The target is the CENP-V/GFA domain-containing protein from Agaricales.

Target sequence: MSEPVTVKHTLDGSCHCGAVKFVAKDVDLTKIGRCNCTLCNMSGRIGVFVKEGDLTLIKSDGAPLPLHIDSASARNDNGFPPELTVYDARGPQHHFCNKCGIHVFNIADIKEFGGINISANLLCFDLKKVGKDVKDVSEPSKMTYMDGRSDTWAQRKGKPWAGGVW

Starting binder, a 77-residue minibinder: GESLFSKEIIKERLKQMMAIVFLYMKIKGFENVKKIEVEIYETNGKLYFEFEITFEDGNMLFLMLVFDPKNGFKPPF

Co-folded model of the target and the binder:
């Protein structure tokens, strides 16, 4: 049988101080990229796609809290860590830890992606636990690059767009 | 089987999604397709069509089209 097999991972993630913890299931580590917008450049983040419904927050008592994105208030009401804060970049909802400053994931409604899309900060995940080295996963030739300055999320290059940082 | 979507439904929706992809490319001015790859999967009661399109000039296009039997299809434009 010669069918290609896409390897999917369950990844444990956190901010630097540990106040914000999460799990992403069914992650395809070949779906990694960088955006050239000023927020992503200033954050220094490498994004990895996570499907709606596949991201789960871990509450302080260790219990899972699935992240449901039907409204920002519902997402913020039940057991969410007080350190998880949202910056609304005129649509995209950038989530970060307000204690240590680490950007953990972005949630946006992108019609080219069928609606709600999650872009998690790759470097917040424990890649060693799944046998991956961040250097190998995030090699520049393996990533795709988005032109967020032009709001053209579907169009990709194998190299950074103008204004982008590798 | 286990799927919410029959093989016939998946085939019909794939035809629809391909038509939308080509329309998107025409409207946005993408030409000279080198390769189209699609991954089709079902999760959370929805049927997903992930397209990765490579063009002869090295540009790429990523589209994820979703069929939700409850709410229908959401166009990418």
């Amino acid at each position: 049988m010669s069918e290609p097999v896409t390897v999917k991972h369950t990844l444990d993630g956190s901010c630097h101080c540990g106040a914000v913890k999460f799990v992403a299931k069914d992650v395809d580590l070949t779906k990694i990229g960088r955006c050239n917008c000023t927020l992503c450049n200033m954050s220094g983040r490498i994004g990895v796609f996570v499907k709606e419904g596949d991201l789960t927050l871990i509450k302080s008592d260790g219990a899972p809290l699935p992240l449901h994105i039907d409204s920002a208030s519902a997402r913020n009401d039940n057991g969410f860590p007080p350190e998880l804060t949202v910056y609304d970049a005129r649509g995209p909802q950038h989530h970060f830890c307000n204690k240590c400053g680490i950007h953990v994931f972005n949630i946006a409604d992108i019609k080219e992606f069928g609606g709600i899309n999650i872009s998690a900060n790759l470097l917040c995940f424990d890649l060693k636990k799944v046998g991956k080295d961040v250097k190998d996963v995030s090699e520049p030739s393996k990533m795709t690059y988005m032109d967020g300055r032009s709001d053209t999320w579907a169009q990709r290059k194998g190299k950074p767009w103008a204004g982008g940082v590798w | 089987g286990e799927s919410l979507f029959s093989k016939e439904i998946i085939k019909e929706r794939l035809k629809q999604m391909m038509a939308i992809v080509f329309l998107y490319m025409k409207i946005k001015g993408f030409e000279n397709v080198k390769k189209i790859e699609v991954e089709i999967y079902e999760t959370n009661g929805k049927l997903y069509f992930e397209f990765e399109i490579t063009f002869e000039d090295g540009n790429m296009l990523f589209l994820m089209l979703v069929f939700d039997p409850k709410n229908g299809f959401k166009p990418p434009f």

No laboratory measurement stands behind what follows: the structures are computed, and each effect is judged from how a structure prediction model rates the interface.

## Design 1: I20V and N44R

Two mutations go into the starting binder. I20 sits in the binder's first helix and has no steady contact with the target. N44 sits in a loop, where its side chain hydrogen-bonds to the backbone of the target's E52. Does the design with I20V and N44R show enhanced affinity over the starting binder?

Yes, predicted affinity is enhanced, so both mutations are carried forward. R44 keeps the hydrogen bond to the backbone of E52, packs on the target's G53 and forms a salt bridge with its D54, though it also comes near K25, which has the same charge. V20 still touches nothing steadily. The likely gain is at position 44, where a positive side chain suits the acidic residues nearby, but the two mutations are not tested apart.

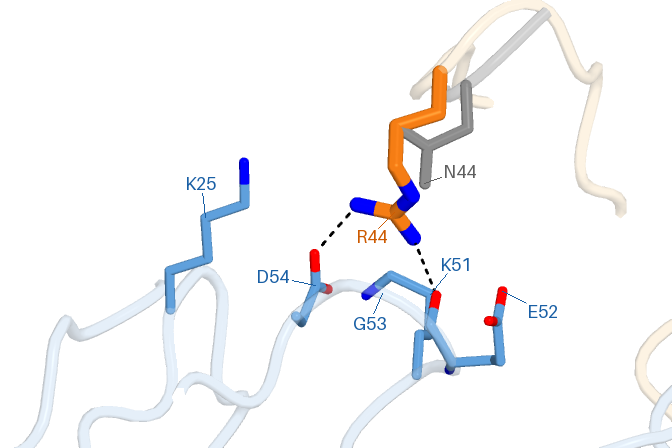
Close-up of N44R, with the old side chain in gray, the new one in orange and the target's K25, K51, E52, G53 and D54 in blue. The close-ups each come from a single predicted structure, whose polar contacts are dashed; the text counts only contacts that most of the models share.

## Design 2: E52D and L63N

Both binder residues are in strands. The binder's E52 forms a salt bridge with the target's K31, and its L63 packs on the target's E112. Would E52D and L63N together strengthen how the binder grips the target?

No, the pair is predicted to weaken the grip by a large margin, and the working design stays as it was. The model no longer settles on a confident placement, so there are no new contacts to read. E52D keeps the negative charge, whereas L63N puts a polar group where a greasy one was. That makes L63N the likelier problem, but this pair alone cannot settle it.

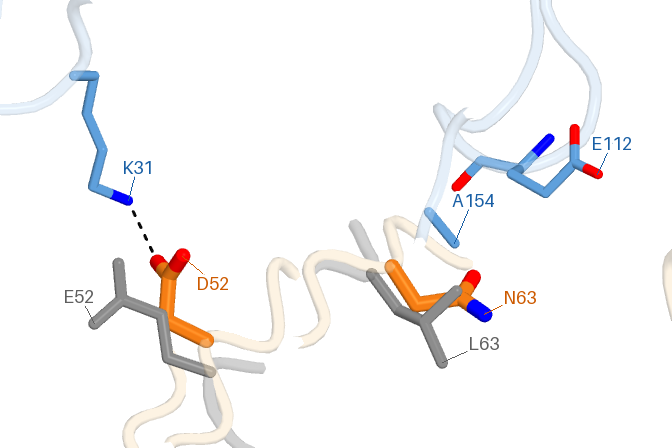
Close-up of L63N and E52D, with the target's K31, E112 and A154.

## Design 3: M64N and P76Y

M64 lies in the binder's third strand. Its backbone hydrogen-bonds with the target's E112 and G114, and its side chain packs on F113. P76, in the loop near the end of the chain, packs on E112. I'm worried M64N and P76Y might wreck binding. Should I be?

Yes, binding is predicted to worsen greatly, and neither mutation is kept. Again the model finds no placement it trusts, so what became of each contact is unknown. One plausible reason is that asparagine, smaller and more polar than methionine, covers the aromatic F113 poorly. The share owed to P76Y can't be separated.

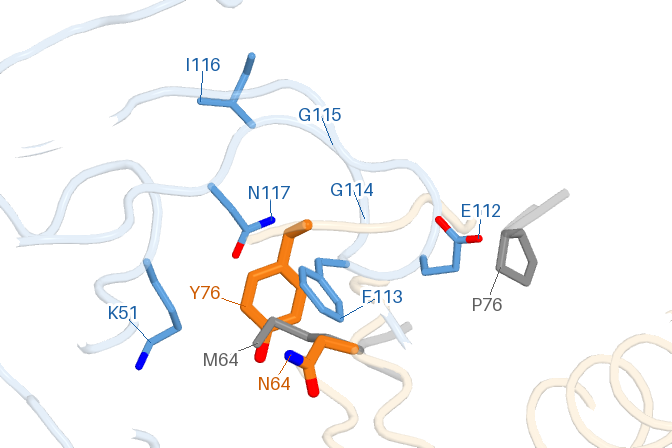
Close-up of M64N and P76Y, the variant laid onto the earlier design's pose, with the target's K51, E112, F113, G114, G115, I116 and N117.

## Design 4: F30R and P75K

F30 is in a binder loop and packs on the target's Q155. P75, in the loop near the end of the chain, makes only slight contact with the target's K111. How would F30R and P75K change the interaction with the target?

They would weaken it, by the model's prediction, and the working design stands. R30 finds no steady contact, while K75 still only grazes K111. Elsewhere, the binder's L61 now packs on Q155 and its V66 on G114, but R44 loses its salt bridge with D54. The simplest inference is that position 30 gives up its greasy contact, while K75 places a positive charge near another one.

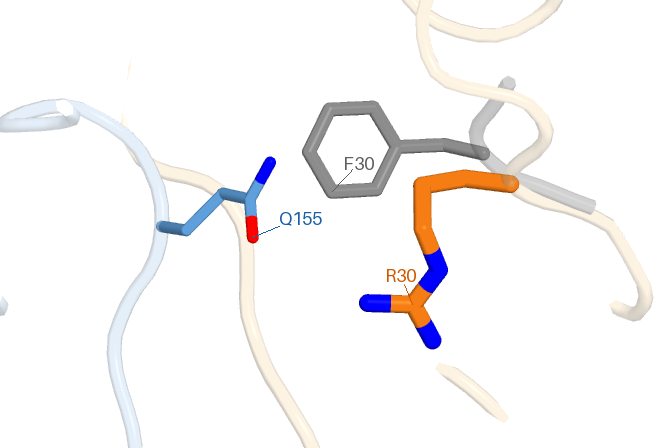
Close-up of F30R, with the target's Q155.

## Design 5: F30Q and F77E

F30 still packs on the target's Q155 in the working design. F77, the binder's last residue, only brushes K111. Does combining F30Q with F77E undermine what the working design already does well against the target?

Yes, it is predicted to undermine it badly, and both mutations are dropped. No confident placement emerges. A glutamate near K111 looks reasonable on charge, so F77E has no obvious fault. Glutamine, like the arginine tried before it, lacks the greasy surface of F30, which may be part of the trouble.

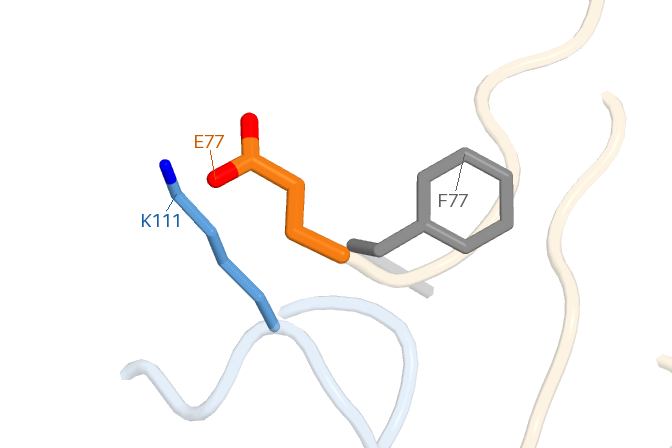
Close-up of F77E, with the target's K111.

## Design 6: M64R and P75T

M64 returns, with its backbone hydrogen bonds to the target's E112 and G114 and its side chain on F113. P75 also returns, lightly touching K111. May I ask you to tell me whether the design with M64R and P75T binds the target less or more avidly than the working design?

More avidly, according to the prediction, and both mutations are carried forward. R64 keeps the backbone hydrogen bonds and the packing on F113, and adds a hydrogen bond to the target's N117. T75 touches K111 as lightly as proline did. R44 shifts, exchanging its contacts with E52 and D54 for a hydrogen bond to H68. Arginine probably helps because it is long enough to cover F113 and polar enough to bond with N117.

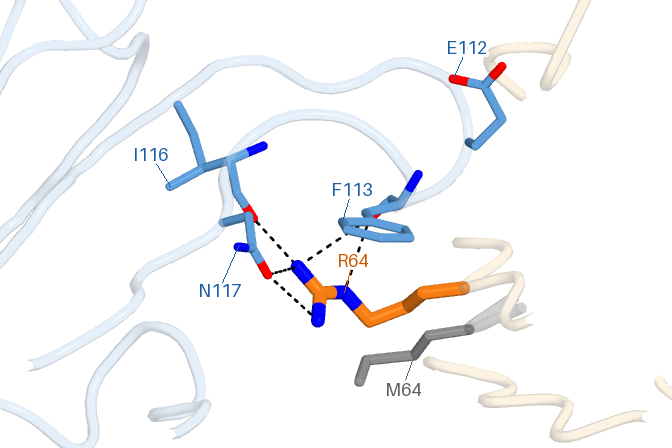
Close-up of M64R, with the target's E112, F113, I116 and N117.

## Design 7: R44N and R64M

This design returns two binder positions to their starting residues. R44 now hydrogen-bonds to the target's H68. R64 packs on F113 and hydrogen-bonds to N117, while its backbone pairs with E112 and G114. Does the design with R44N and R64M show enhanced affinity over the working design?

No, predicted affinity is diminished, and both arginines stay. N44 regains its hydrogen bond to the backbone of the target's E52. M64 keeps the backbone pairing and packs on F49 as well as F113. What disappears is the polar contact with H68 and with N117, a likely reason for the drop, though the two reversals are not separated.

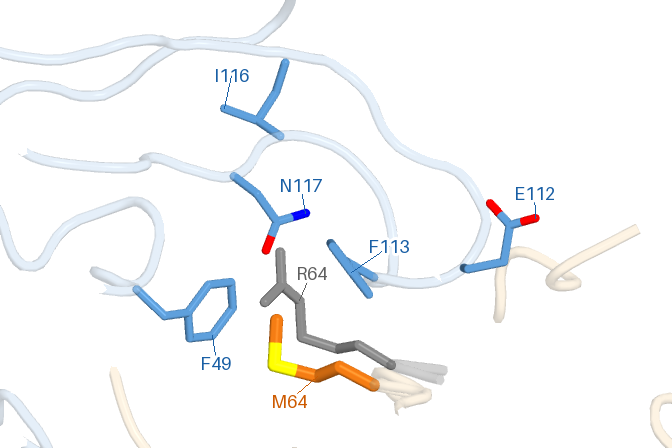
Close-up of R64M, with the target's F49, E112, F113, I116 and N117.

## Design 8: Y48D and E50Q

Both residues are in the binder's second strand, and both touch the target only lightly: Y48 at E52, and E50 at K31. Would Y48D and E50Q strengthen how the binder grips the target?

No, they are predicted to weaken the grip, and the working design is unchanged. D48 now grazes the target's K51, and Q50 lightly touches K31, F49 and K51. Nearby, the binder's E39 loses its salt bridge with K8, and R44 loses its hydrogen bond to H68. Neutral glutamine cannot offer K31 an opposite charge, which may be one cost.

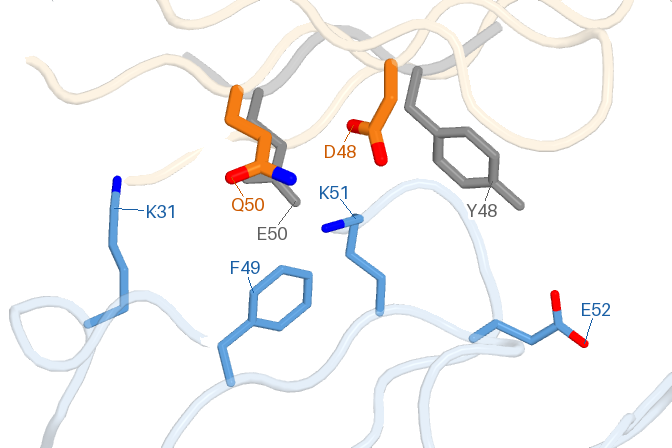
Close-up of E50Q and Y48D, with the target's K31, F49, K51 and E52.

## Design 9: F30L and E52D

F30 packs on the target's Q155. The binder's E52 now only lightly touches K31, and E52D was last seen in a pair with L63N. I'm worried F30L and E52D might wreck binding. Should I be?

No, they should enhance it, the prediction says, and both are carried forward. L30 still packs on Q155, where the binder's L61 joins it. D52 forms a salt bridge with K31. The likely lesson is that leucine keeps position 30 greasy while aspartate keeps position 52 negative. E52D is evidently tolerable in this setting, so it need not have caused the earlier failure.

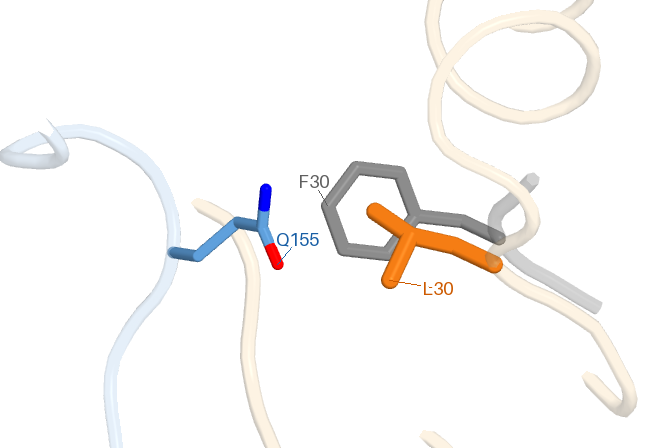
Close-up of F30L, with the target's Q155.

## Design 10: R44I and N59D

R44 is busy in the working design: it packs on the target's E52 and H68, forms salt bridges with E52 and D70, and hydrogen-bonds to H68. N59, at the binder's third strand, lightly touches R156 and K157. How would R44I and N59D change the interaction with the target?

They would strengthen it, by prediction, and both are carried forward. I44 keeps only its packing on E52, but the binder's K46 now forms a salt bridge with that residue and Y48 a hydrogen bond. D59 forms a salt bridge with K157. There are losses too, including Y24's hydrogen bond to E112. A negative charge facing K157 is the clearest likely benefit; how much R44I adds is uncertain.

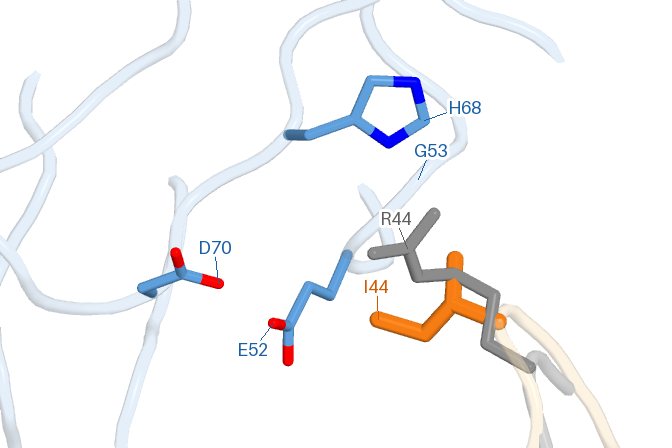
Close-up of R44I, with the target's E52, G53, H68 and D70.

## Design 11: Y24W and F62N

Y24, in the binder's first helix, packs on the target's E112. F62, in the third strand, packs on F49 and F113, while its backbone hydrogen-bonds with A154. Does combining Y24W with F62N undermine what the working design already does well against the target?

Yes, it is predicted to undermine it severely, and neither mutation is kept. W24 packs on Q155 instead of E112. N62 keeps the backbone bond and gains contact with R156, but leaves F49 and F113. The salt bridge from D59 to K157 also goes. Polar asparagine is probably a poor match for two aromatic residues, though Y24W may contribute.

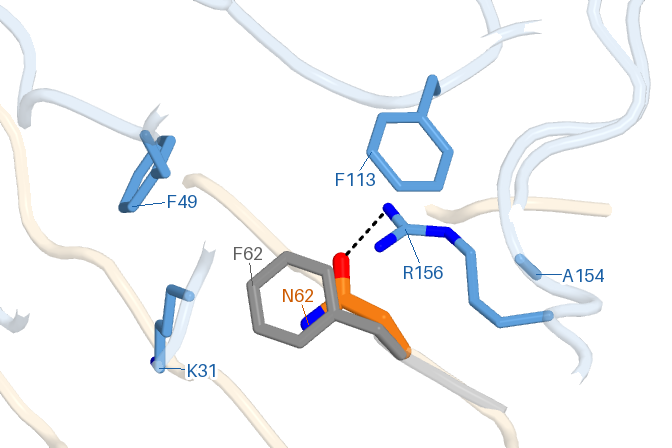
Close-up of F62N, with the target's K31, F49, F113, A154 and R156.

## Design 12: E39N and F62M

E39, in the binder's first strand, forms salt bridges with the target's K8 and K31, despite lying near the like-charged D28. F62 again packs on F49 and F113. May I ask you to tell me whether the design with E39N and F62M binds the target less or more avidly than the working design?

Far less avidly, the model predicts, so the working design stays. N39 has no steady contact. M62 still packs on F49 and F113, adds K31 and R156, and keeps its backbone bond with A154, so its own contacts show no clear fault. The likelier cost is the charge lost at position 39, even though the binder's E37 picks up a salt bridge with K31.

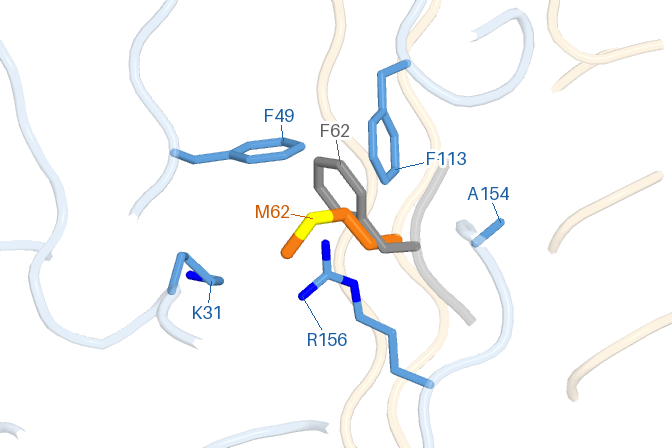
Close-up of F62M, with the target's K31, F49, F113, A154 and R156.

## Design 13: D59E and L63N

D59 forms its salt bridge with the target's K157, and L63 packs on E112. L63N has appeared before, alongside E52D. Does the design with D59E and L63N show enhanced affinity over the working design?

No, predicted affinity is greatly diminished, and both mutations are dropped. E59 keeps the charge but loses the salt bridge, only grazing Q155 and R156. N63 hydrogen-bonds to the backbone of E112, yet Y24 no longer packs on that residue and L30 leaves Q155. Replacing greasy leucine with a polar residue is a likely cause, as L63N has now been part of two heavy losses with different partners.

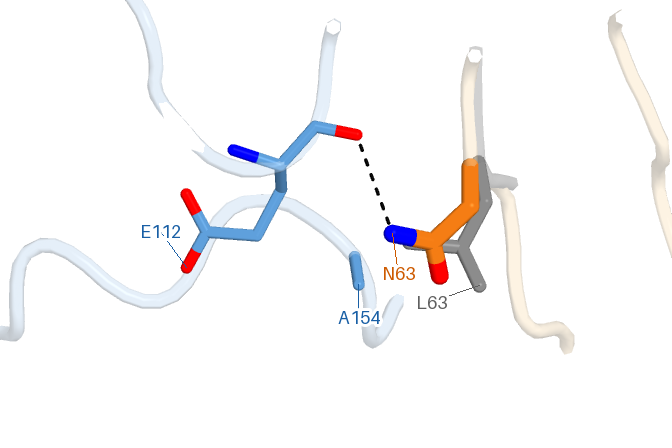
Close-up of L63N, with the target's E112 and A154.

## Design 14: I44N and R64M

I44 packs on the target's E52. R64 packs on F113 and hydrogen-bonds to N117, with its backbone paired to E112 and G114. Would I44N and R64M strengthen how the binder grips the target?

No, they are predicted to weaken the grip by a large margin, and the working design holds. N44 only grazes E52 and G53. M64 keeps the backbone pairing and F113 but, being nonpolar, offers N117 no hydrogen bond. That loss probably matters, yet these modest changes do not fully explain so large a drop.

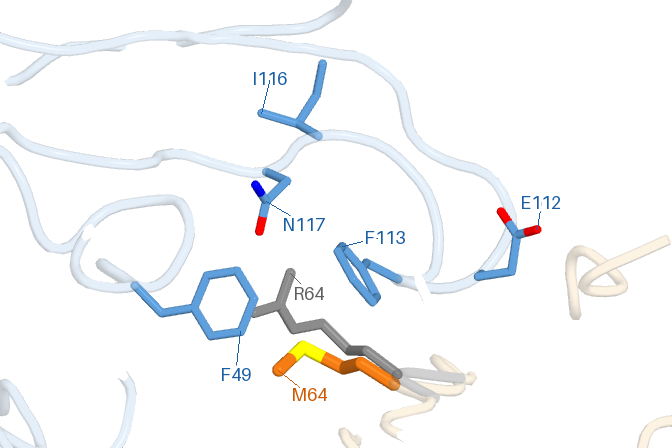
Close-up of R64M, with the target's F49, E112, F113, I116 and N117.

## Design 15: K46R and E50V

Both residues are in the binder's second strand. K46 forms a salt bridge with the target's E52, and E50 forms one with K31. I'm worried K46R and E50V might wreck binding. Should I be?

Yes, binding is predicted to worsen greatly, and neither mutation is kept. R46 turns to D70 for its salt bridge, leaving E52. V50 has no steady contact, and the salt bridge from D59 to K157 disappears as well. Uncharged valine cannot pair with K31, which is a likely part of the loss; K46R at least preserves the positive charge.

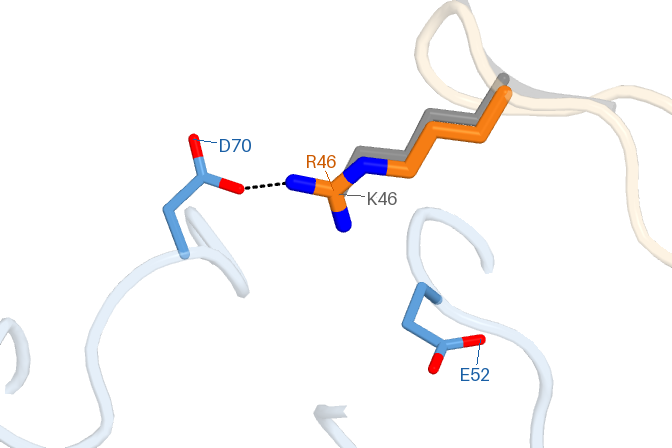
Close-up of K46R, with the target's E52 and D70.

## What this target wants from a binder

The best design overall is the one made with R44I and N59D, which also carries I20V, F30L, E52D, M64R and P75T. It is predicted to be far better than the starting binder.

Final binder: GESLFSKEIIKERLKQMMAVVFLYMKIKGLENVKKIEVEIYETIGKLYFEFDITFEDGDMLFLRLVFDPKNGFKTPF

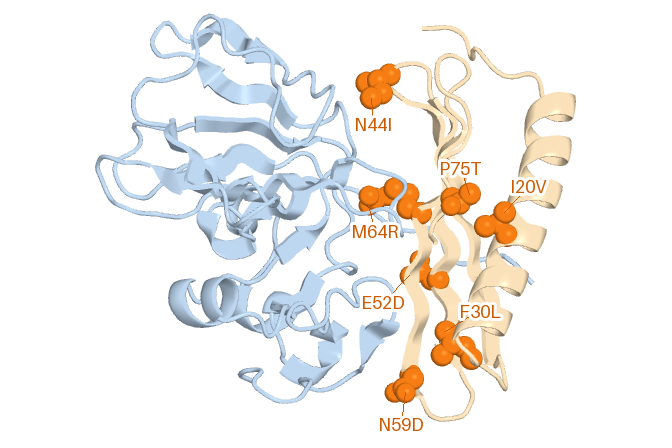
The whole final complex, with the target in pale blue, the binder in pale orange and the side chains that differ from the start as orange spheres.

The predictions favor a third strand that pairs with the target through its backbone and carries a different kind of side chain at each position. Position 62 favors phenylalanine against F49 and F113; asparagine and methionine both sit in losing pairs, though methionine's contacts look sound. Position 63 favors greasy leucine over asparagine. Position 64 favors arginine, which covers F113 and reaches N117; methionine does worse whenever it returns, but always alongside a change at position 44. Position 59 favors aspartate facing K157, and the longer glutamate loses that salt bridge.

Around the target's lysines, the predictions favor negative binder residues: glutamate at 39 and 50, and aspartate at 52. Neutral replacements at 39 and 50 appear only in losing designs, though always with a partner. Lysine at 46 suits the target's acidic E52.

Position 30 favors a greasy side chain against Q155: leucine is in a winning pair, arginine and glutamine in losing ones. Position 44 is less settled, since arginine and then isoleucine each arrive with an improvement, while returning to asparagine accompanies a loss. Tyrosine at 24 is kept, but its replacement is never tested alone. The gains that came with I20V and P75T can't be credited to them, as neither changes its own contacts.

What the predictions advise against is polar residues in the greasy spots at 30, 62 and 63, and loss of negative charge opposite the lysines.